The target was a putative peptidoglycan binding domain-containing protein from Eubacteriales.

Target sequence: MVCRRRILRIGNWGDDVAILQNTLASLDYYTGPIDGIFGPLTRQAVMRLQADNGLVPDGIVGPLTYNVIDQLVP

Starting antibody Fv, numbered sequentially along each chain: VH: QVQLVQSGAEVKKPGASVKVSCKAFGYTFTDHSIHWVRQAPGQGLEWVGWINPDNGRTKYAQKFQGRVTMTRDTSISTAYMELSRLRSDDTAVYYCARRSNAPDYRAFDVWGQGTMVTVSS VL: DIQMTQSPSSVSASVGDRVTIACRASQDTMDELNWYQQRPGKAPQLLIYAADNLESGVPSRFSGSGSGTDFTLTINSLQPEDFATYYCQQDFRYPRTFGGGTKLEIK

Predicted complex (target, then binder):
């Protein structure tokens, strides 16, 4: 059973945000600090990934965005 | 001083392959992705793809998918681009460029001197 | 793909002139727009990043402006070394795409 990951957006913080930032950096979308704080730089990087993968670039990591990330980084 | 130094000019026949090298100096090679950009004679600039030197991950422009392979050797701080099944319209100067690692931009802040690849029968 | 359209394709100007170069994107770039200078026979060099930020070491006579899809590079008081080809480039979406270039020639 796959546990639901929380929706990530500007203002969130924690280890899951730091993991997201590392993943976005490895895919060449993120150049900010790996600080576990979902700020404007993290939002912009999510939007880049979303746009490249046919998603609405809303900067919010929900189920569709997590699915894209999982496919890019198995 | 930060610089990228590329291998010398190449002349190839159609159907051959070419491998261009790009050696990094003056910075931590694995900290910055390397992008490849080409410029046909008298023409503009065209993005080919990137490699992440830390983990070897790549992304290629669709038009080169299946013909280009980007690799690196971290022990000598060198990136490589290999283009196969060459055609005359692959004739271009091939640049490597370092992507900035600054927090708020991803521009190409350092460029190699370019490698002329000529494909002629 | 985001298509980048530059205008004019060439411009003739004199030392001391003010020159503007336009760049238009086919889609919103989210202000992720860079400008490069390429002197004849040389690799491009970064001038402006993120629409309006001057790269370190670039003279202050260069400035960038614009947002979204419409951007401008301005060169105040042209110097002899400014005669080159200028390219805009978006880095919001892959593939990264460049404008067709603007050749700045001495009058």
């Amino acid at each position: 059973m796959v546990c639901r990951r929380r929706i990530l957006r500007i203002g969130n913080w924690g280890d899951d945000v730091a993991i997201l930032q590392n993943t976005l950096a490895s895919l060449d979308y993120y150049t900010g600090p790996i600080d576990g704080i979902f700020g404007p730089l993290t939002r912009q990087a999510v939007m880049r990934l979303q746009a490249d993968n046919g998603l609405v670039p809303d900067g919010i990591v929900g189920p569709l965005t997590y699915n894209v990330i999982d496919q890019l980084v198995p | 001083q930060v610089q990228l130094v590329q291998s010398g000019a190449e002349v190839k026949k159609p159907g051959a392959s070419v491998k261009v090298s790009c050696k990094a100096f003056g910075y931590t090679f694995t900290d910055h992705s390397i992008h490849w950009v080409r410029q046909a004679p008298g023409q503009g600039l065209e993005w080919v793809g990137w490699i992440n030197p830390d983990n070897g991950r790549t992304k290629y422009a669709q038009k080169f998918q299946g013909r280009v392979t980007m690799t690196r050797d971290t022990s000598i701080s060198t990136a490589y681009m290999e283009l196969s099944r060459l055609r005359s319209d692959d004739t271009a100067v091939y640049y490597c460029a370092r992507r900035s690692n600054a927090p708020d931009y991803r521009a190409f802040d350092v460029w190699g001197q370019g490698t002329m690849v000529t494909v002629s029968s | 793909d985001i298509q980048m359209t530059q205008s004019p394709s060439s411009v003739s100007a004199s030392v001391g002139d003010r020159v503007t170069i336009a760049c238009r994107a086919s889609q919103d770039t989210m202000d992720e727009l860079n400008w490069y200078q390429q002197r004849p026979g040389k690799a491009p060099q970064l001038l402006i990043y993120a629409a309006d930020n001057l790269e370190s070491g670039v003279p202050s006579r260069f400035s960038g402006s614009g947002s979204g899809t419409d951007f401008t590079l301005t060169i105040n008081s042209l110097q002899p070394e400014d005669f080159a080809t200028y390219y805009c480039q978006q880095d919001f979406r892959y593939p990264r795409t460049f404008g067709g270039g603007t050749k700045l020639e001495i009058k």

All structures and outcomes were predicted rather than measured, and real binding may differ.

The first round examined heavy P103N, which left predicted binding essentially unaffected. Pro103, in CDR-H3, had hydrogen-bonded to target Thr31 through its backbone, whereas asparagine only grazed that residue. The bond from heavy Ala102 to target Thr31 and the packing of heavy Arg57 on target Leu27 also disappeared, apparently at little cost. The starting design remained the running best.

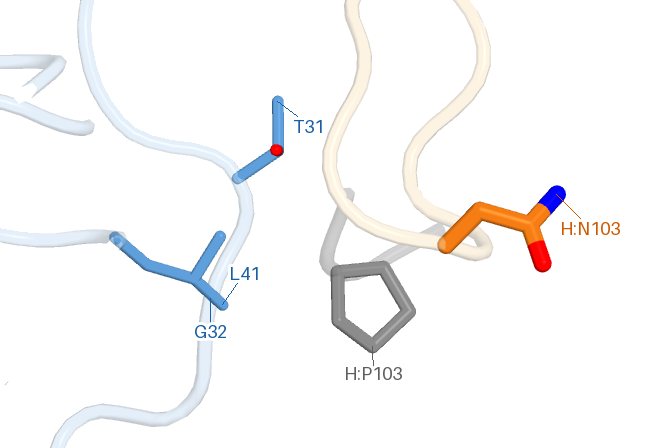
Heavy P103N beside target Thr31, Gly32 and Leu41, with the old side chain gray, the new one orange and target residues blue. These views use one predicted model apiece and draw its polar contacts as dashes; the description keeps to bonds found in a majority of the models.

For light F92Y, the prediction was far worse binding. Phe92 in CDR-L3 had packed against target Met47, Arg48 and Ala51, and with tyrosine the antibody could not be placed reliably. This largely nonpolar contact may have offered neither room nor a partner for the added hydroxyl.

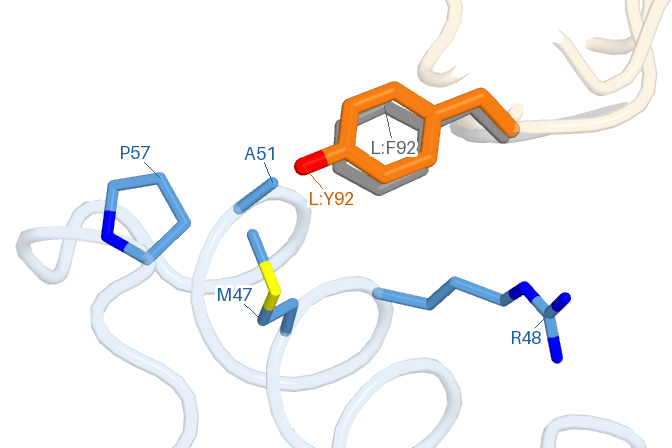
Light F92Y with target Met47, Arg48, Ala51 and Pro57.

Modelling heavy N101Q with light R96Q indicated impaired binding. In CDR-H3, Asn101 had only brushed target Thr31, and glutamine stayed similarly marginal beside Tyr30 and Thr31. In CDR-L3, Gln96 gave up the salt bridge from arginine to target Asp28 and found no stable replacement. That loss was a plausible cause, although the substitutions were not separated.

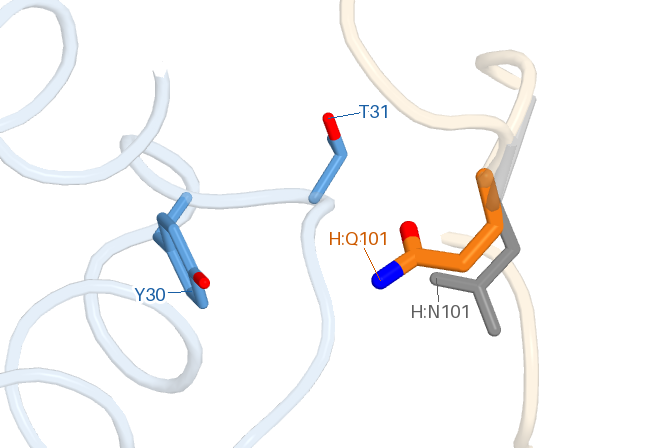
Heavy N101Q with target Tyr30 and Thr31.

Under heavy S100V, predicted binding was far worse, and no dependable complex emerged. Ser100 had scarcely reached target Thr31, so direct contacts did not explain the result. A branched, nonpolar side chain may have disturbed the conformation of CDR-H3.

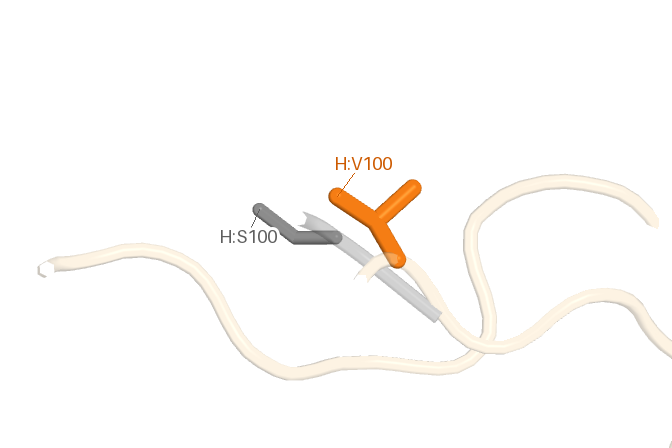
Heavy S100V, with no target residue near enough to be drawn.

Heavy R106Q was a large loss for predicted binding. Arg106 in CDR-H3 had hydrogen-bonded to the backbone of target Asp28 and packed against Thr31 and Arg48, despite sharing the latter's positive charge. With glutamine, the binding mode became uncertain. Removing the likely repulsion was therefore insufficient, at least with a shorter, polar replacement.

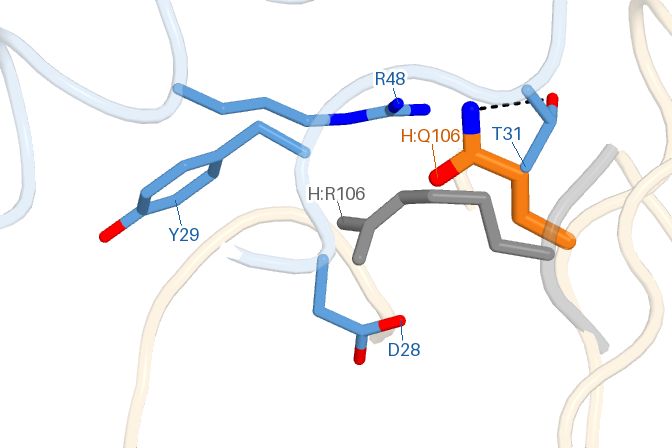
Heavy R106Q with target Asp28, Tyr29, Thr31 and Arg48.

The expected effect of heavy R99E/A102G was a severe impairment. Within CDR-H3, Arg99 had packed against target Asp28 and formed a salt bridge with it, while the Ala102 backbone had bonded to target Thr31. The variant could not be docked convincingly. Repulsion between glutamate and Asp28 was a likely reason, though added flexibility from glycine may have contributed.

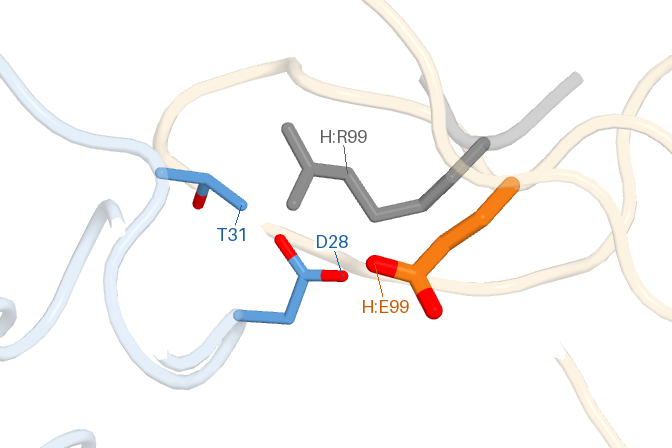
Heavy R99E with target Asp28 and Thr31.

The next round examined heavy R106M with light M30F, and predicted binding was enhanced. Heavy Met106 lay against target Tyr29, Thr31 and Arg48, giving up the bond to the Asp28 backbone but preserving packing without a like charge. Light Phe30, in CDR-L1, still rested on target Met47 but lost the backbone bond to Gln44. The salt bridge from light Arg96 to target Asp28 also lapsed, so it was dispensable here. Nonpolar packing may have outweighed these losses, but neither substitution could be credited alone. Both entered the running best.

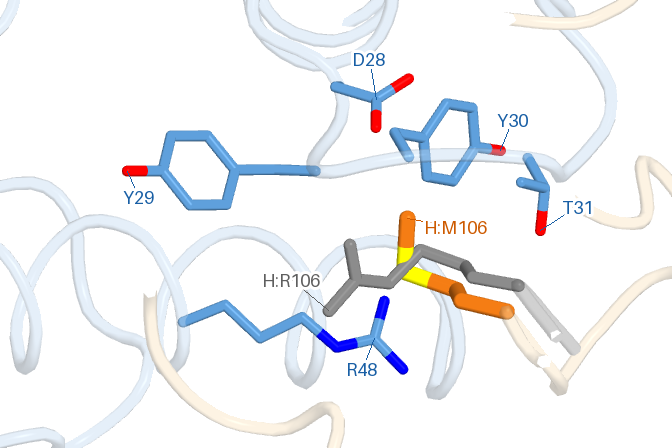
Heavy R106M with target Asp28, Tyr29, Tyr30, Thr31 and Arg48.

For light Y94H, the prediction was no appreciable difference. Tyr94 in CDR-L3 had hydrogen-bonded to target Asp28 and packed against Tyr29. Histidine kept the backbone bond to target Asp52 and turned its side chain to that residue too. Light Arg96 regained its salt bridge to Asp28 while light Arg93 lost its own to Asp52. These exchanges seemed to cancel, and tyrosine was retained.

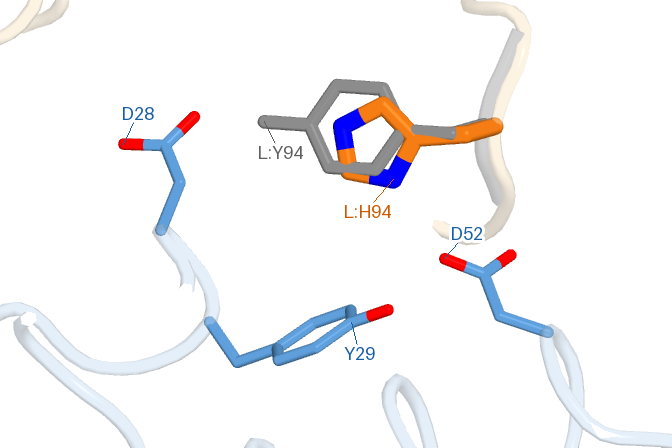
Light Y94H with target Asp28, Tyr29 and Asp52.

Modelling heavy H35F indicated greatly impaired binding, with no trustworthy arrangement of the complex. His35 in CDR-H1 had hydrogen-bonded to target Asp28. Phenylalanine cannot supply that bond and probably left the carboxylate facing a nonpolar ring.

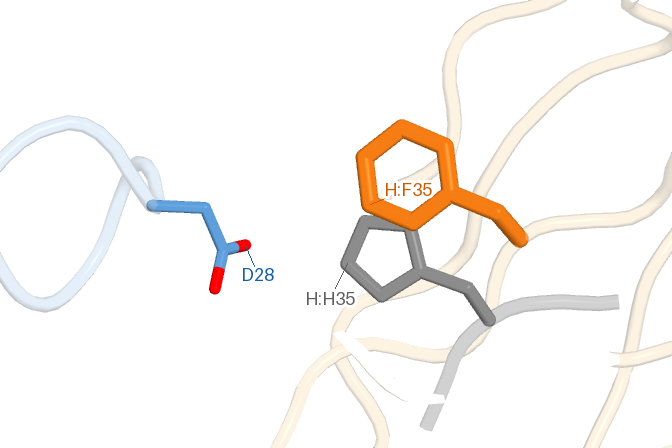
Heavy H35F with target Asp28.

Under heavy Y105M, predicted binding was better, and the substitution was carried forward. Both tyrosine and methionine at this CDR-H3 position made only glancing contact with target Thr31. Elsewhere, light Arg93 gained packing against target Asp52 and lost its bond to the Ala51 backbone. The local contacts did not account for the gain, which may have been indirect.

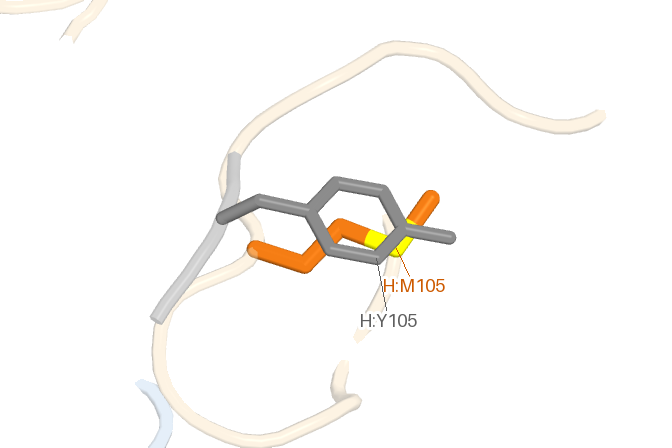
Heavy Y105M, with no target residue close enough to appear.

Light E32D was neutral for predicted binding. The shorter acid in CDR-L1 preserved the hydrogen bond to target Gln44 and the salt bridge to Arg48. It no longer packed against Arg48, nor did light Arg93 against target Asp52, which suggested that the polar contacts mattered more here. The running best was unchanged.

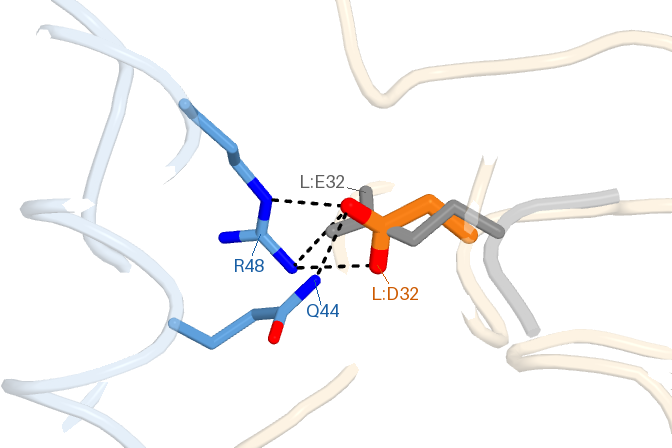
Light E32D with target Gln44 and Arg48.

The expected effect of heavy D104G with light E32D was an improvement. In CDR-H3, Asp104 had packed against target Leu41 and bonded through its backbone to Thr31. Glycine lost the packing but added a backbone-to-backbone bond with Thr31, while heavy Arg99 and Pro103 settled against target Thr31 and Gly32, respectively. Light Asp32 behaved as before. Because E32D alone had been neutral, the gain probably came from glycine, whose flexibility may have let the loop fit more closely. Both substitutions were kept.

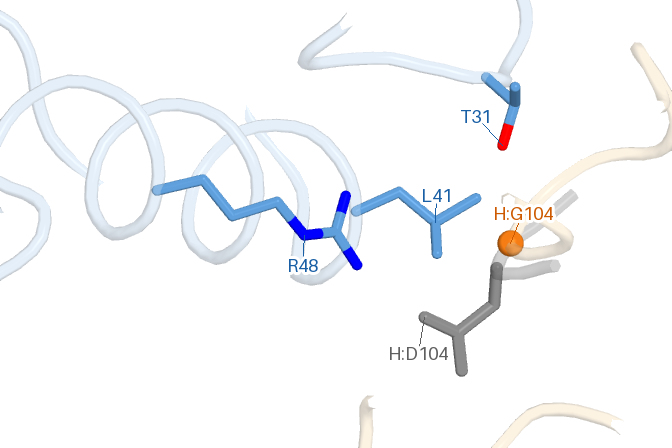
Heavy D104G with target Thr31, Leu41 and Arg48.

Heavy R99Q was then examined with light R96Y, and predicted binding was sharply diminished. Heavy Gln99 lost the salt bridge to target Asp28 and the packing against Asp28 and Thr31, whereas light position 96 hardly engaged Asp28 with either side chain. Also lost were the packing of heavy Pro103, the backbone-to-backbone bond of heavy Gly104 and the salt bridge of light Arg93. The contacts pointed to the missing charge at heavy position 99, without excluding a cost from tyrosine.

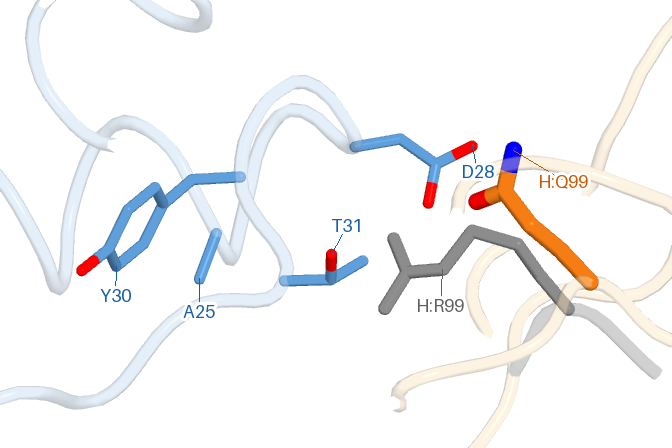
Heavy R99Q with target Ala25, Asp28, Tyr30 and Thr31.

For heavy G104H/M105Y, the prediction was far worse binding. His104 only skimmed target Thr31 and Leu41, forfeiting the backbone bonds that glycine had made to Thr31. Position 105 kept its own backbone bond to that residue. Histidine may have obstructed the close approach of CDR-H3, but the return to the previously less favored tyrosine could also have mattered.

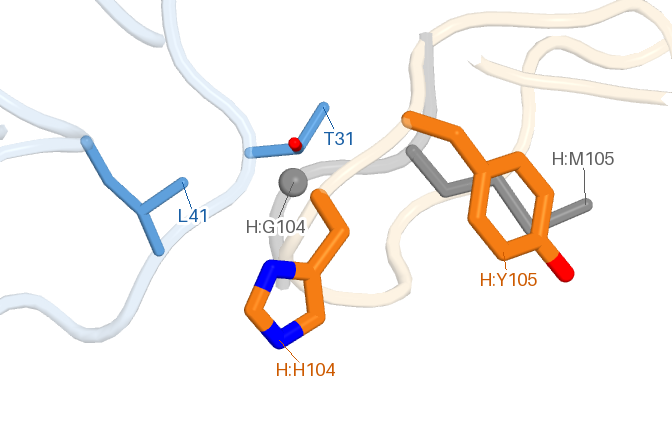
Heavy G104H/M105Y with target Thr31 and Leu41.

Modelling light D91A indicated improved binding, and the variant became the running best. This CDR-L3 position was only marginally in touch with target Arg48 before and after, so the contacts offered no explanation. One possibility was that alanine removed the cost of partly burying a poorly paired charge.

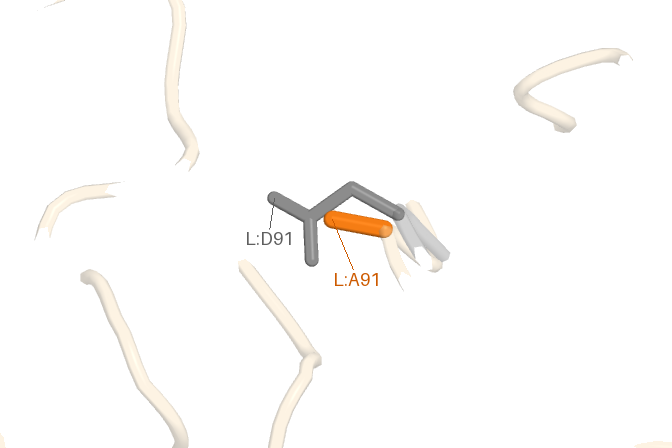
Light D91A, with no target residue within drawing distance.

Under heavy P103L with light R93H, predicted binding was worse. Leucine packed against target Gly32 as proline had, but heavy Arg99 lost its packing on target Asp28 and heavy Ala102 its bond to Thr31. In CDR-L3, His93 still lay against target Ala51 but replaced the salt bridge and packing at Asp52 with a hydrogen bond. The lost charge pairing was a reasonable, though unisolated, explanation.

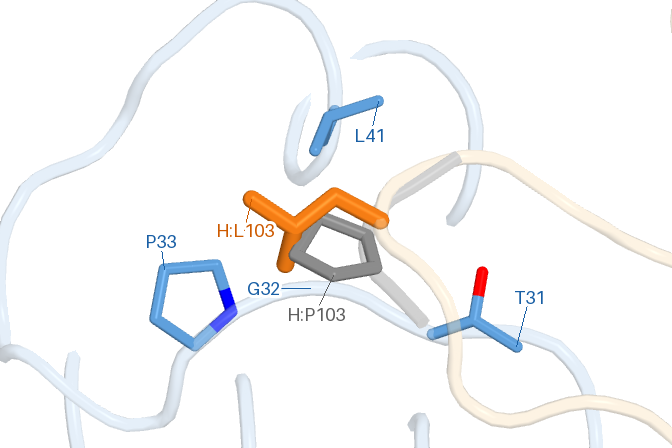
Heavy P103L with target Thr31, Gly32, Pro33 and Leu41.

Heavy N52Q was neutral for modelled binding and was not adopted. Asn52 in CDR-H2 had hydrogen-bonded to the backbone of target Ser26. The longer glutamine packed against Ser26 and bonded instead to Asp28 and the Ala25 backbone, suggesting that either amide could find suitable partners.

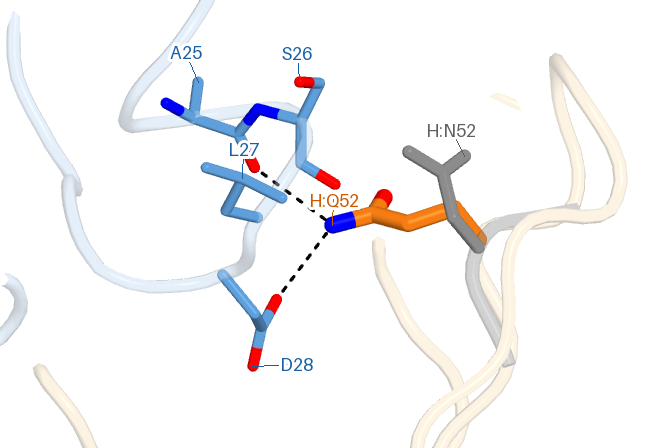
Heavy N52Q with target Ala25, Ser26, Leu27 and Asp28.

The expected effect of light R93N was an impairment. Arg93 had packed against target Ala51 and Asp52 and formed a salt bridge with the latter, whereas the short, neutral asparagine hardly reached Asp52. Heavy Pro103 also lost its packing against target Gly32. Both length and positive charge appeared useful at light position 93, and arginine stayed.

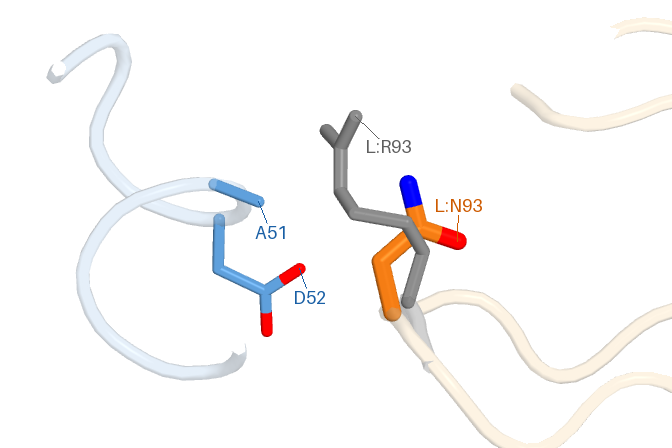
Light R93N with target Ala51 and Asp52.

The best design overall carried heavy D104G/Y105M/R106M and light M30F/E32D/D91A. It was predicted to bind far better than the start, and its interface was modelled with confidence.

Final sequence: VH: QVQLVQSGAEVKKPGASVKVSCKAFGYTFTDHSIHWVRQAPGQGLEWVGWINPDNGRTKYAQKFQGRVTMTRDTSISTAYMELSRLRSDDTAVYYCARRSNAPGMMAFDVWGQGTMVTVSS VL: DIQMTQSPSSVSASVGDRVTIACRASQDTFDDLNWYQQRPGKAPQLLIYAADNLESGVPSRFSGSGSGTDFTLTINSLQPEDFATYYCQQAFRYPRTFGGGTKLEIK

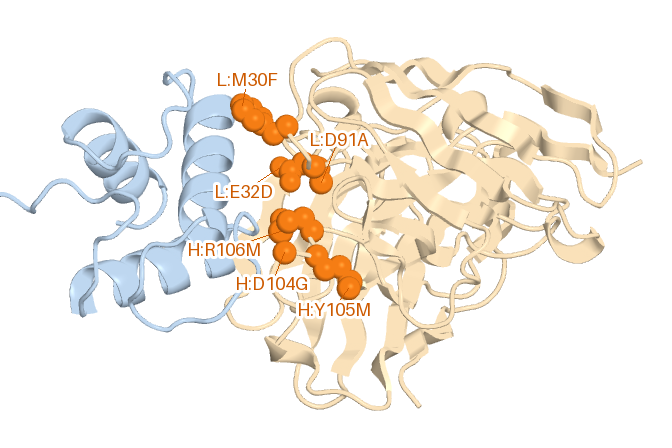
The final complex, with the target pale blue, the antibody pale orange and side chains that differ from the start shown as orange spheres.

Taken together, the predictions favored a binder that surrounded target Asp28 with hydrogen-bond donors and a positive charge, supplied by heavy Ser33, His35 and Arg99 and light Tyr94, with heavy Trp50 packed alongside. Target Thr31 was held largely by the CDR-H3 backbone, where glycine suited heavy position 104 and methionine was preferred to tyrosine at 105. Heavy Met106 and light Phe30, favored as a pair, provided nonpolar packing. Along the target surface from Gln44 to Asp52, the preferred light chain offered an acid of either length at 32, phenylalanine at 92 and arginine at 93, with alanine rather than aspartate at 91.

The predictions argued against removing the donor at heavy 35, placing valine at heavy 100 or glutamine at heavy 106, adding a hydroxyl at light 92, or giving up the arginine at light 93. Variants that replaced heavy Arg99 or Gly104 also fared very poorly, although always alongside another substitution. They left more latitude at heavy 52 and 103 and light 94, where glutamine, asparagine and histidine, respectively, were tolerated.